# Antibody Fv variants against archaeal Rpo11

The target is the archaeal DNA-directed RNA polymerase subunit Rpo11: MEIKVLENEKNRLRFEIVGGSHTLANMITKELWNEGDVTVSGYNLMHPQTQNIVILLETTKKDPKKVLLETLSSIKKKNTEFKTQFAKAMK

The starting Fv, with heavy (HC) and light (LC) chains each numbered sequentially, is: VH: QITLKESGPTLVKPTQTLTLTCTVSGFSLTGYHVHWIRQPPGKALEWLGVIHRNGRKKYNAAFMSRLTITKDNSKNQVVLTMNNMDPVDTATYYCARLFGGPTDEWYWGQGTLVTVSS VL: DIQMTQSPSSLSASVGDRVTITCKASQDILDYLAWYQQKPGKAPKLLIYDVSSRATGVPDRFSGSGYGTDFTFTISSLQPEDIATYFCQQLKKNIWTFGQGTKLEIK

Backbone model:
Amino acid sequence: MEIKVLENEKNRLRFEIVGGSHTLANMITKELWNEGDVTVSGYNLMHPQTQNIVILLETTKKDPKKVLLETLSSIKKKNTEFKTQFAKAMK
Amino acid sequence: QITLKESGPTLVKPTQTLTLTCTVSGFSLTGYHVHWIRQPPGKALEWLGVIHRNGRKKYNAAFMSRLTITKDNSKNQVVLTMNNMDPVDTATYYCARLFGGPTDEWYWGQGTLVTVSS
Amino acid sequence: DIQMTQSPSSLSASVGDRVTITCKASQDILDYLAWYQQKPGKAPKLLIYDVSSRATGVPDRFSGSGYGTDFTFTISSLQPEDIATYFCQQLKKNIWTFGQGTKLEIK
């Protein structure tokens, strides 16, 4: 997986995930949409054969890079909680 | 001078549809988001929803089934429509521009009291 | 939804007193918190954003602190014109939610 930054502005971030997946992009952009400061959160699959995914993020006030990193941390916490609850259920 | 002003009926009967218009001046609706917030008498503010500068909308899930926010950029108007009004919906309704420019540029309308009763 | 709980619900103080109001979030909101002043019959006025940044024209006696779930708003020396209701707002997650408010009165 490789990240290529295409646009990096005060309230707008566009980047490409080389070797990403539709599932990863959908999860990230839906979680971003739950952020109160986020006004645009979407992705495009550029070529089906290459799996190149471009994510666009716009914010009202906060730095998009910071908002993205906070969102990734939130996804990580949800994954950890799921793991914990699943392990508990198997006992 | 940046202003927002709410207008519409002040008395609505139960089950009727409320329509409020927010008229803005001093800024373009293509550059800024507009929020609707209400305050029942003596209670906390409740966020209803937002229409973004790009026309996308977010609604409070508690009101989502009966709430619509639309706008006309050329008329400088944002419209709140709320179906099936009930006496518990009695509140002062505000439209507001909460972001845009320096972080201290939050502008609220004066508010309009809407009473829902027979 | 993220619930915002303020304490106290009301407060009486004398001019010159230090006043402290707290706000607790039901979930981690990082630094996505604002404080408002609302006088009777008026729309809310923003005082503090990002926990501790004063809005333009807001006097130095108003300050805020905190991070995560526990936040504090302080008036260092109460003035007569500070009589109002004060409330917090979280801006981290949709839906944006507000505290119930603290009514501040002069003794």

Every structure here, and every gain, loss or lack of change in binding, is computed rather than measured.

## 1. Mutant HC R56->G/LC N94->D

In the model, HC R56->G/LC N94->D appears to impair binding severely relative to the starting Fv, our baseline. HC R56, in CDR-H2, lies against target W33, while LC N94, in CDR-L3, rests on target N34 and hydrogen-bonds to the backbone of both target residues. The mutant has no reliable pose. Glycine presumably gives up the packing, and aspartate brings negative charge near target E35, but their effects cannot be separated.

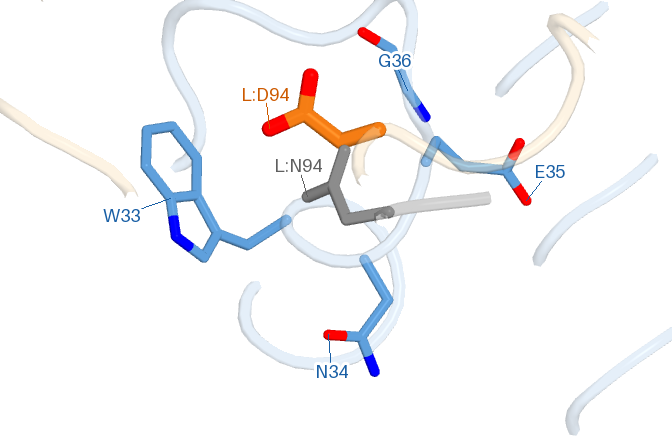
LC N94->D is overlaid on the baseline pose, with the old side chain gray, the new one orange, and target W33, N34, E35 and G36 blue. These views use one predicted model apiece and draw its polar contacts as dashes; the text counts only contacts that most of the models share.

## 2. Mutant LC N94->M

The likely effect of LC N94->M alone is weaker predicted binding, so we keep asparagine. The complex cannot be placed with confidence, but a long, nonpolar methionine is plausibly a poor replacement for a compact amide so close to the backbone of target W33 and N34.

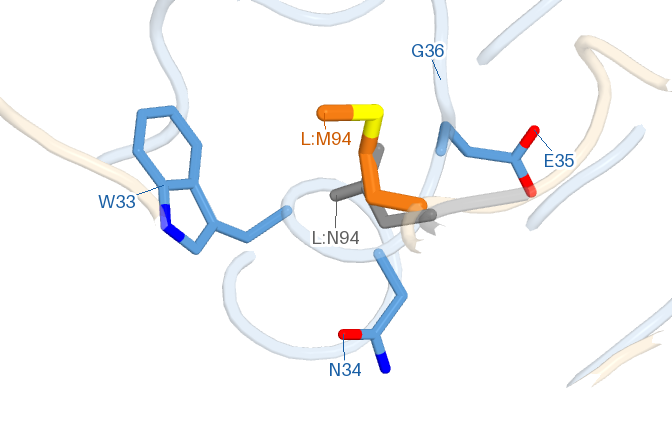
LC N94->M is shown beside target W33, N34, E35 and G36.

## 3. Mutant LC D31->R/LC N94->Q

The LC D31->R/LC N94->Q form is expected to grip the target far less tightly than the baseline. LC D31, in CDR-L1, forms salt bridges with target K62 and K66, which an arginine would probably repel. Glutamine keeps the amide at LC 94 but pushes it a methylene farther out. With no dependable pose, either could be responsible.

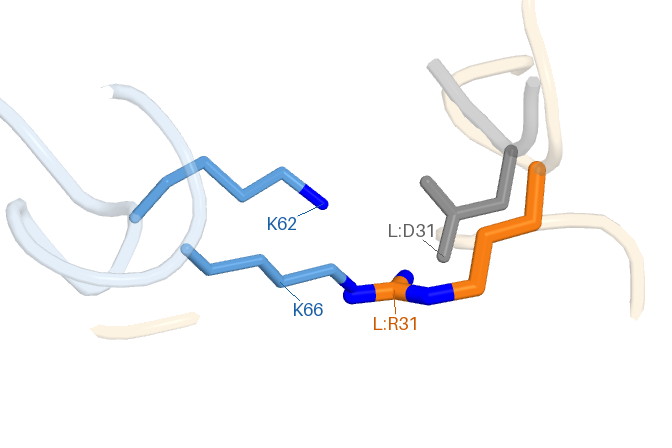
LC D31->R is overlaid on the baseline pose near target K62 and K66.

## 4. Mutant LC Y32->N/LC K92->L

In comparison to the baseline, the Fv carrying LC Y32->N/LC K92->L shows a large loss of computed affinity. LC Y32 sits against target K62 and E70, hydrogen-bonding to the latter. LC K92 pairs with target E35 and makes a main-chain hydrogen bond to target G36. The new geometry is uncertain, but leucine cannot form a salt bridge and asparagine offers less surface than a ring.

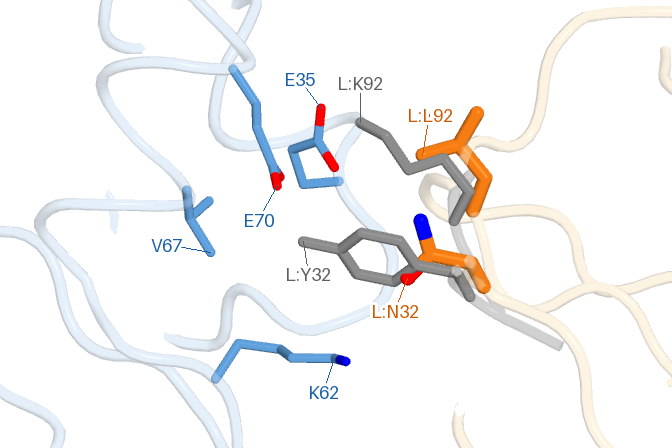
LC Y32->N/LC K92->L is overlaid on the baseline pose among target E35, K62, V67 and E70.

## 5. Mutant HC H33->Q/HC K58->L

HC H33->Q/HC K58->L, compared with the baseline, is predicted to reduce affinity. HC H33, in CDR-H1, contacts target T39 and T60 and hydrogen-bonds to T60. HC K58 lies along target W33 and donates hydrogen bonds to the target backbone at W33, E35 and V38. Leucine has no side-chain donor, a plausible cost, although no clear pose emerges and glutamine may contribute.

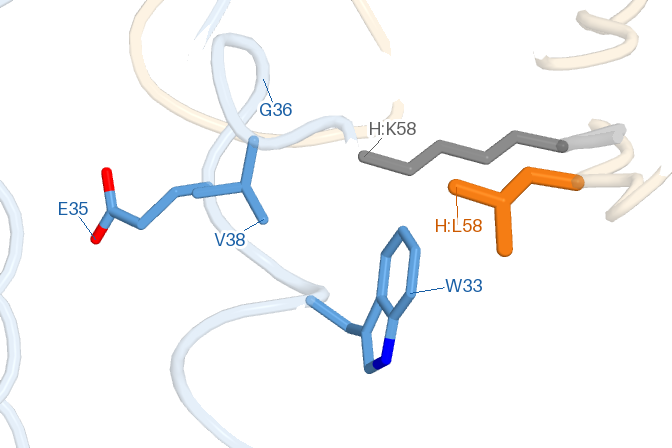
HC K58->L is shown with target W33, E35, G36 and V38.

## 6. Mutant HC R53->Y

HC R53->Y appears to impair modelled binding greatly, and the baseline stands. The CDR-H2 arginine forms a salt bridge with E58 on a target strand, whereas the mutant finds no convincing pose. In this background, the loop may depend on that charge pair or may struggle to accommodate a ring.

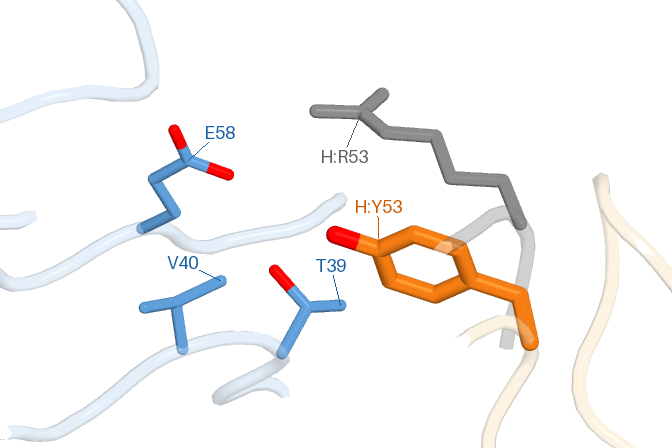
HC R53->Y is shown near target T39, V40 and E58.

## 7. Mutant HC R56->I/LC D50->E

The expected effect of HC R56->I/LC D50->E is that binding gets much weaker. LC D50, in CDR-L2, bridges to target K61 and K62; glutamate preserves the charge but may misplace it. Branched isoleucine may also cover target W33 less well than HC R56 does. Both are inferences, since the mutant's placement is unresolved.

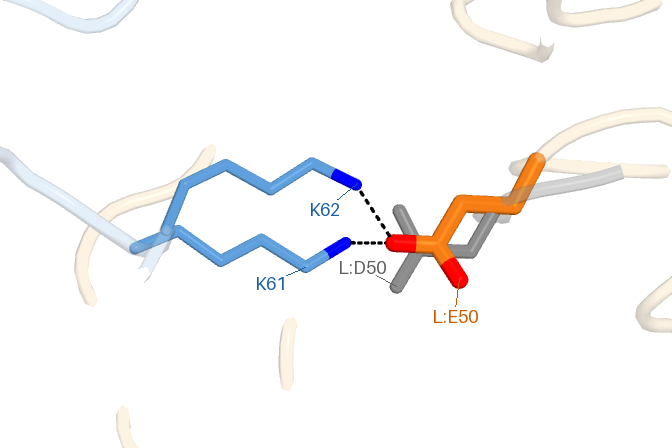
LC D50->E is shown beside target K61 and K62.

## 8. Mutant HC H52->L/LC I95->P

The HC H52->L/LC I95->P form is predicted to grip the target more tightly, and becomes the baseline. HC H52 touches target W33 and T39, while leucine keeps only T39. Neither residue at LC 95 makes a lasting target contact.

Elsewhere, LC K93 gains packing against target N34, but HC F99 leaves target T60, and salt bridges disappear between HC R53 and target E58 and between LC D31 and target K62. These contacts do not explain the gain. Proline might stiffen CDR-L3 in a useful shape, or leucine might suit the threonine's methyl group.

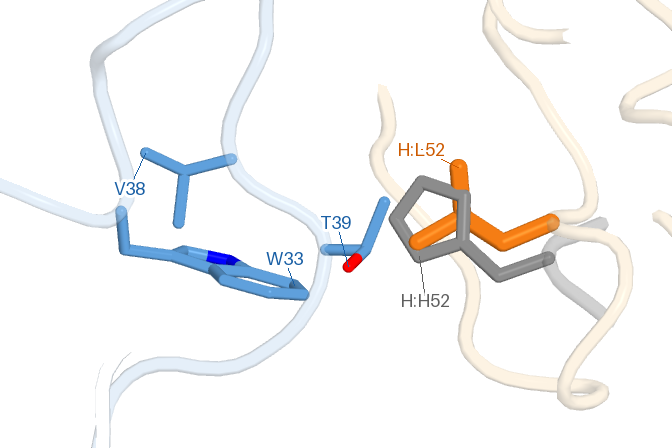
HC H52->L is shown with target W33, V38 and T39.

## 9. Mutant LC Y32->M/LC K93->Y

Against the new baseline, the Fv carrying LC Y32->M/LC K93->Y shows a steep loss of predicted affinity. Besides touching target N34, LC K93 forms salt bridges with target E31 and E35, which neutral tyrosine cannot replace. Methionine at LC 32 lacks the hydroxyl for bonding to target E70. The lost charge is a reasonable suspect, but it is not isolated and there is no trustworthy pose.

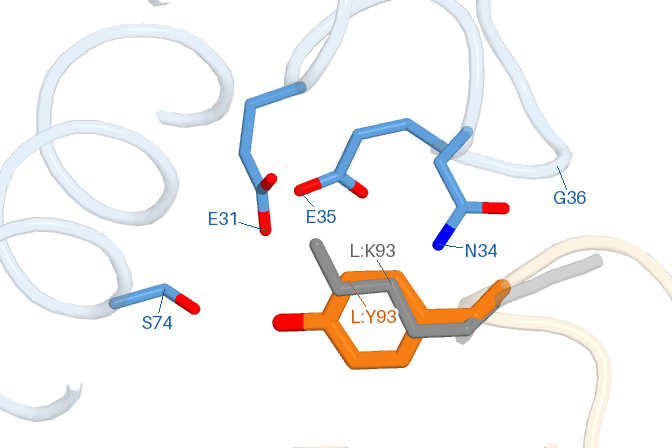
LC K93->Y is shown among target E31, N34, E35, G36 and S74.

## 10. Mutant HC D104->Y/LC N94->T

HC D104->Y/LC N94->T is predicted to reduce affinity relative to the baseline. In CDR-H3, tyrosine trades the salt bridge between HC D104 and target K61 for packing on that lysine and a hydrogen bond to target D37. Threonine at LC 94 loses the main-chain bond to target N34 and only grazes N34 and G36.

Other contacts shift both ways: HC R53 regains target E58, for instance, while HC H33 and HC N54 lose hydrogen bonds to target T60 and T39, respectively. The new contacts apparently fail to cover the losses.

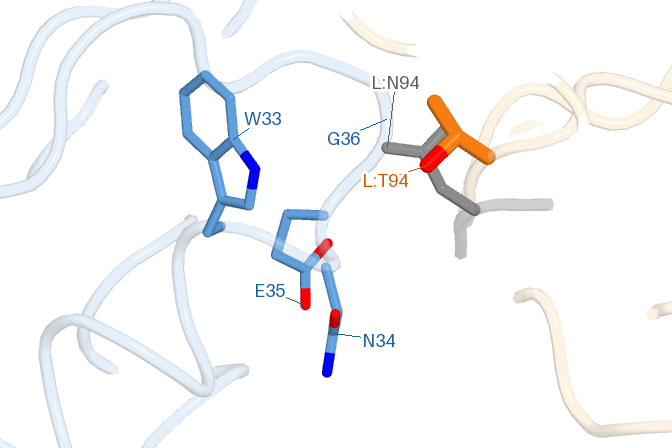
LC N94->T is shown beside target W33, N34, E35 and G36.

## 11. Mutant LC Y32->D

LC Y32->D appears to have essentially no effect on computed binding, and tyrosine stays. Aspartate replaces the ring's packing and its hydrogen bond to target E70 with a salt bridge to target K62. That lysine meanwhile loses LC D50 and ends up near the like charge of LC K92, so the changes may roughly cancel. The ring thus seems dispensable when something compensates for it.

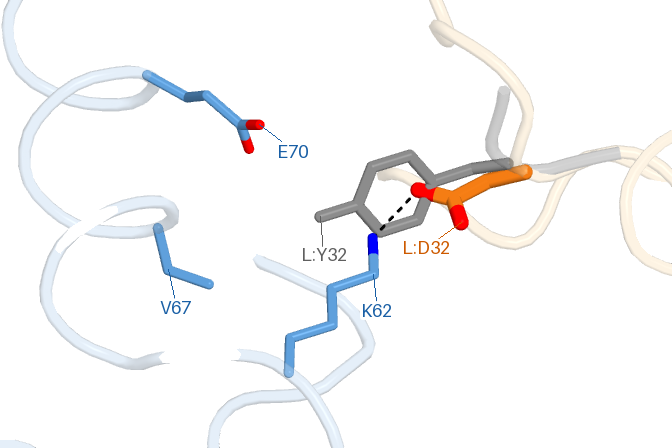
LC Y32->D is shown with target K62, V67 and E70.

## 12. Mutant HC L52->T/HC R56->E

The likely effect of HC L52->T/HC R56->E is much weaker modelled binding. In the baseline, HC L52 rests on target T39 and HC R56 on target W33; the mutant has no well-defined pose. Threonine offers less hydrophobic surface, and glutamate should suit an indole face less well than arginine. Every mutant replacing HC R56 so far fares badly, though always with a second substitution.

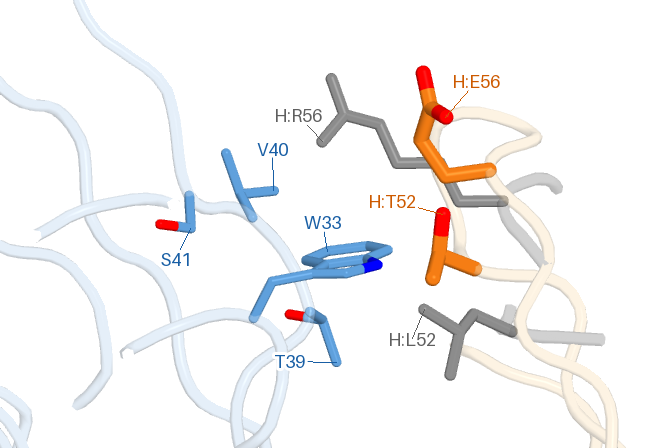
HC L52->T/HC R56->E is shown near target W33, T39, V40 and S41.

## 13. Mutant HC R53->Y/HC F99->N

The HC R53->Y/HC F99->N form is computed to hold the target more tightly, and both substitutions carry forward. In this baseline HC R53 merely brushes target T59, whereas tyrosine hydrogen-bonds to target E58. Asparagine at HC 99 lies against target K61 as phenylalanine does, and LC D31 recovers its salt bridge to target K62.

The same tyrosine fares very poorly in mutant 6. Here the arginine has already lost its salt bridge, so replacing it may cost little, but the neighboring HC L52 or the new HC N99 could also make the difference.

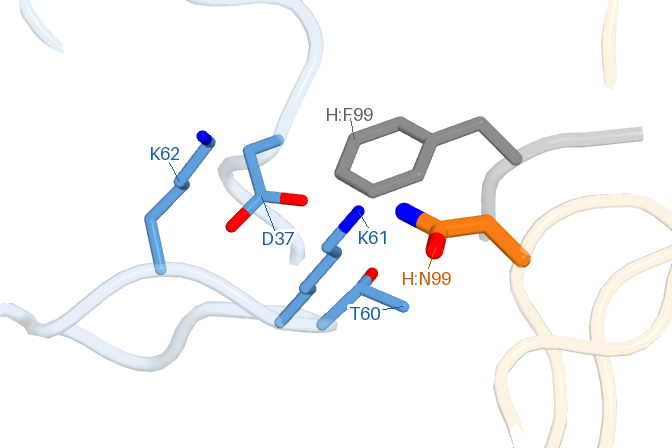
HC F99->N is shown among target D37, T60, K61 and K62.

## 14. Mutant HC L52->S/LC K92->S

In comparison to that baseline, the Fv carrying HC L52->S/LC K92->S shows a large predicted loss of affinity. LC K92 now pairs with both target E35 and E70, and HC L52 still covers target T39. Serine lacks the charge of one and the bulk of the other. Without a credible pose, we can only infer that either site, or both, suffers.

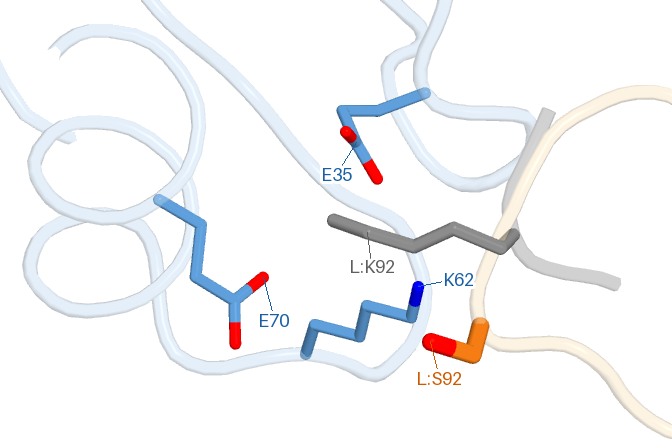
LC K92->S is shown with target E35, K62 and E70.

## 15. Mutant LC L30->Y

LC L30->Y, compared with the baseline, is predicted to enhance affinity, and is kept. Both side chains lie against E70 on a target helix. With tyrosine, LC D31 gains a salt bridge to target K66, LC K92 adds packing against target E70, and LC K93 against target E35. The broader ring may help seat CDR-L1 and CDR-L3 together.

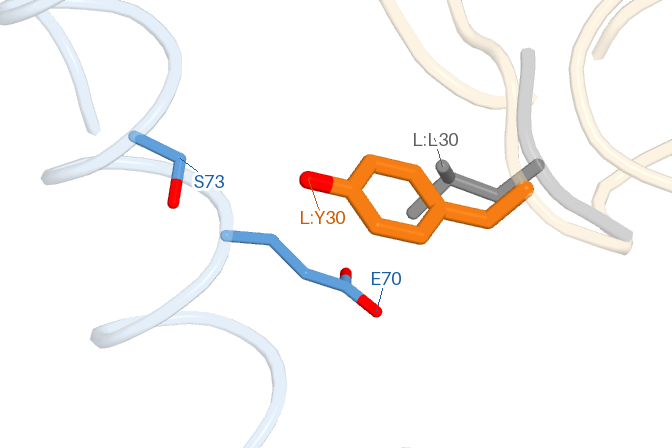
LC L30->Y is shown beside target E70 and S73.

## What the target wants from a binder

The best design combines HC H52->L/HC R53->Y/HC F99->N with LC L30->Y/LC I95->P. Its interface is confidently modelled, and its predicted binding is far better than that of the starting Fv.

Its sequence is: VH: QITLKESGPTLVKPTQTLTLTCTVSGFSLTGYHVHWIRQPPGKALEWLGVILYNGRKKYNAAFMSRLTITKDNSKNQVVLTMNNMDPVDTATYYCARLNGGPTDEWYWGQGTLVTVSS VL: DIQMTQSPSSLSASVGDRVTITCKASQDIYDYLAWYQQKPGKAPKLLIYDVSSRATGVPDRFSGSGYGTDFTFTISSLQPEDIATYFCQQLKKNPWTFGQGTKLEIK

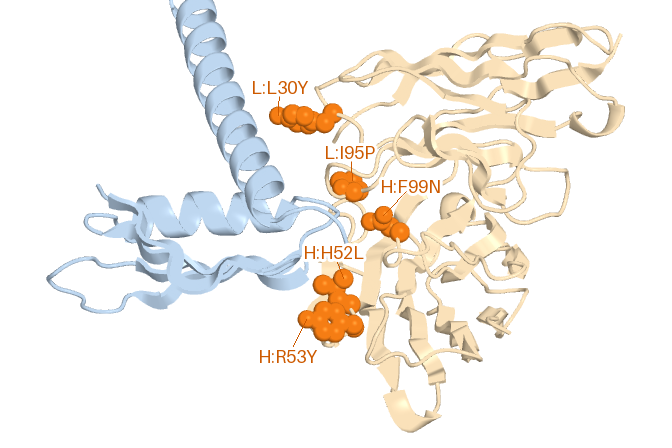
The final complex shows the target in pale blue and the Fv in pale orange, with side chains that differ from the start as orange spheres.

The predictions favor matching charges on two target patches. Lysines at LC 92 and 93 meet acidic target E31, E35 and E70, while aspartates at LC 31, LC 50 and HC 104 meet basic target K61, K62 and K66. The target backbone from W33 to V38 suits a compact asparagine at LC 94 and a lysine donor at HC 58.

For packing, they favor HC L52 and HC R56 over the target's W33 and T39 surface, HC H33 on target T60, and tyrosine at LC 30 against target E70. LC 32 accepts tyrosine or aspartate. HC L52 is favored together with LC P95, and HC Y53 together with HC N99 on that background.

They argue against methionine at LC 94 and against introducing HC Y53 alone into the starting Fv. They also discourage removing or reversing the matched charges, replacing HC R56, and putting small polar residues at HC 52, although those cautions rest on paired substitutions.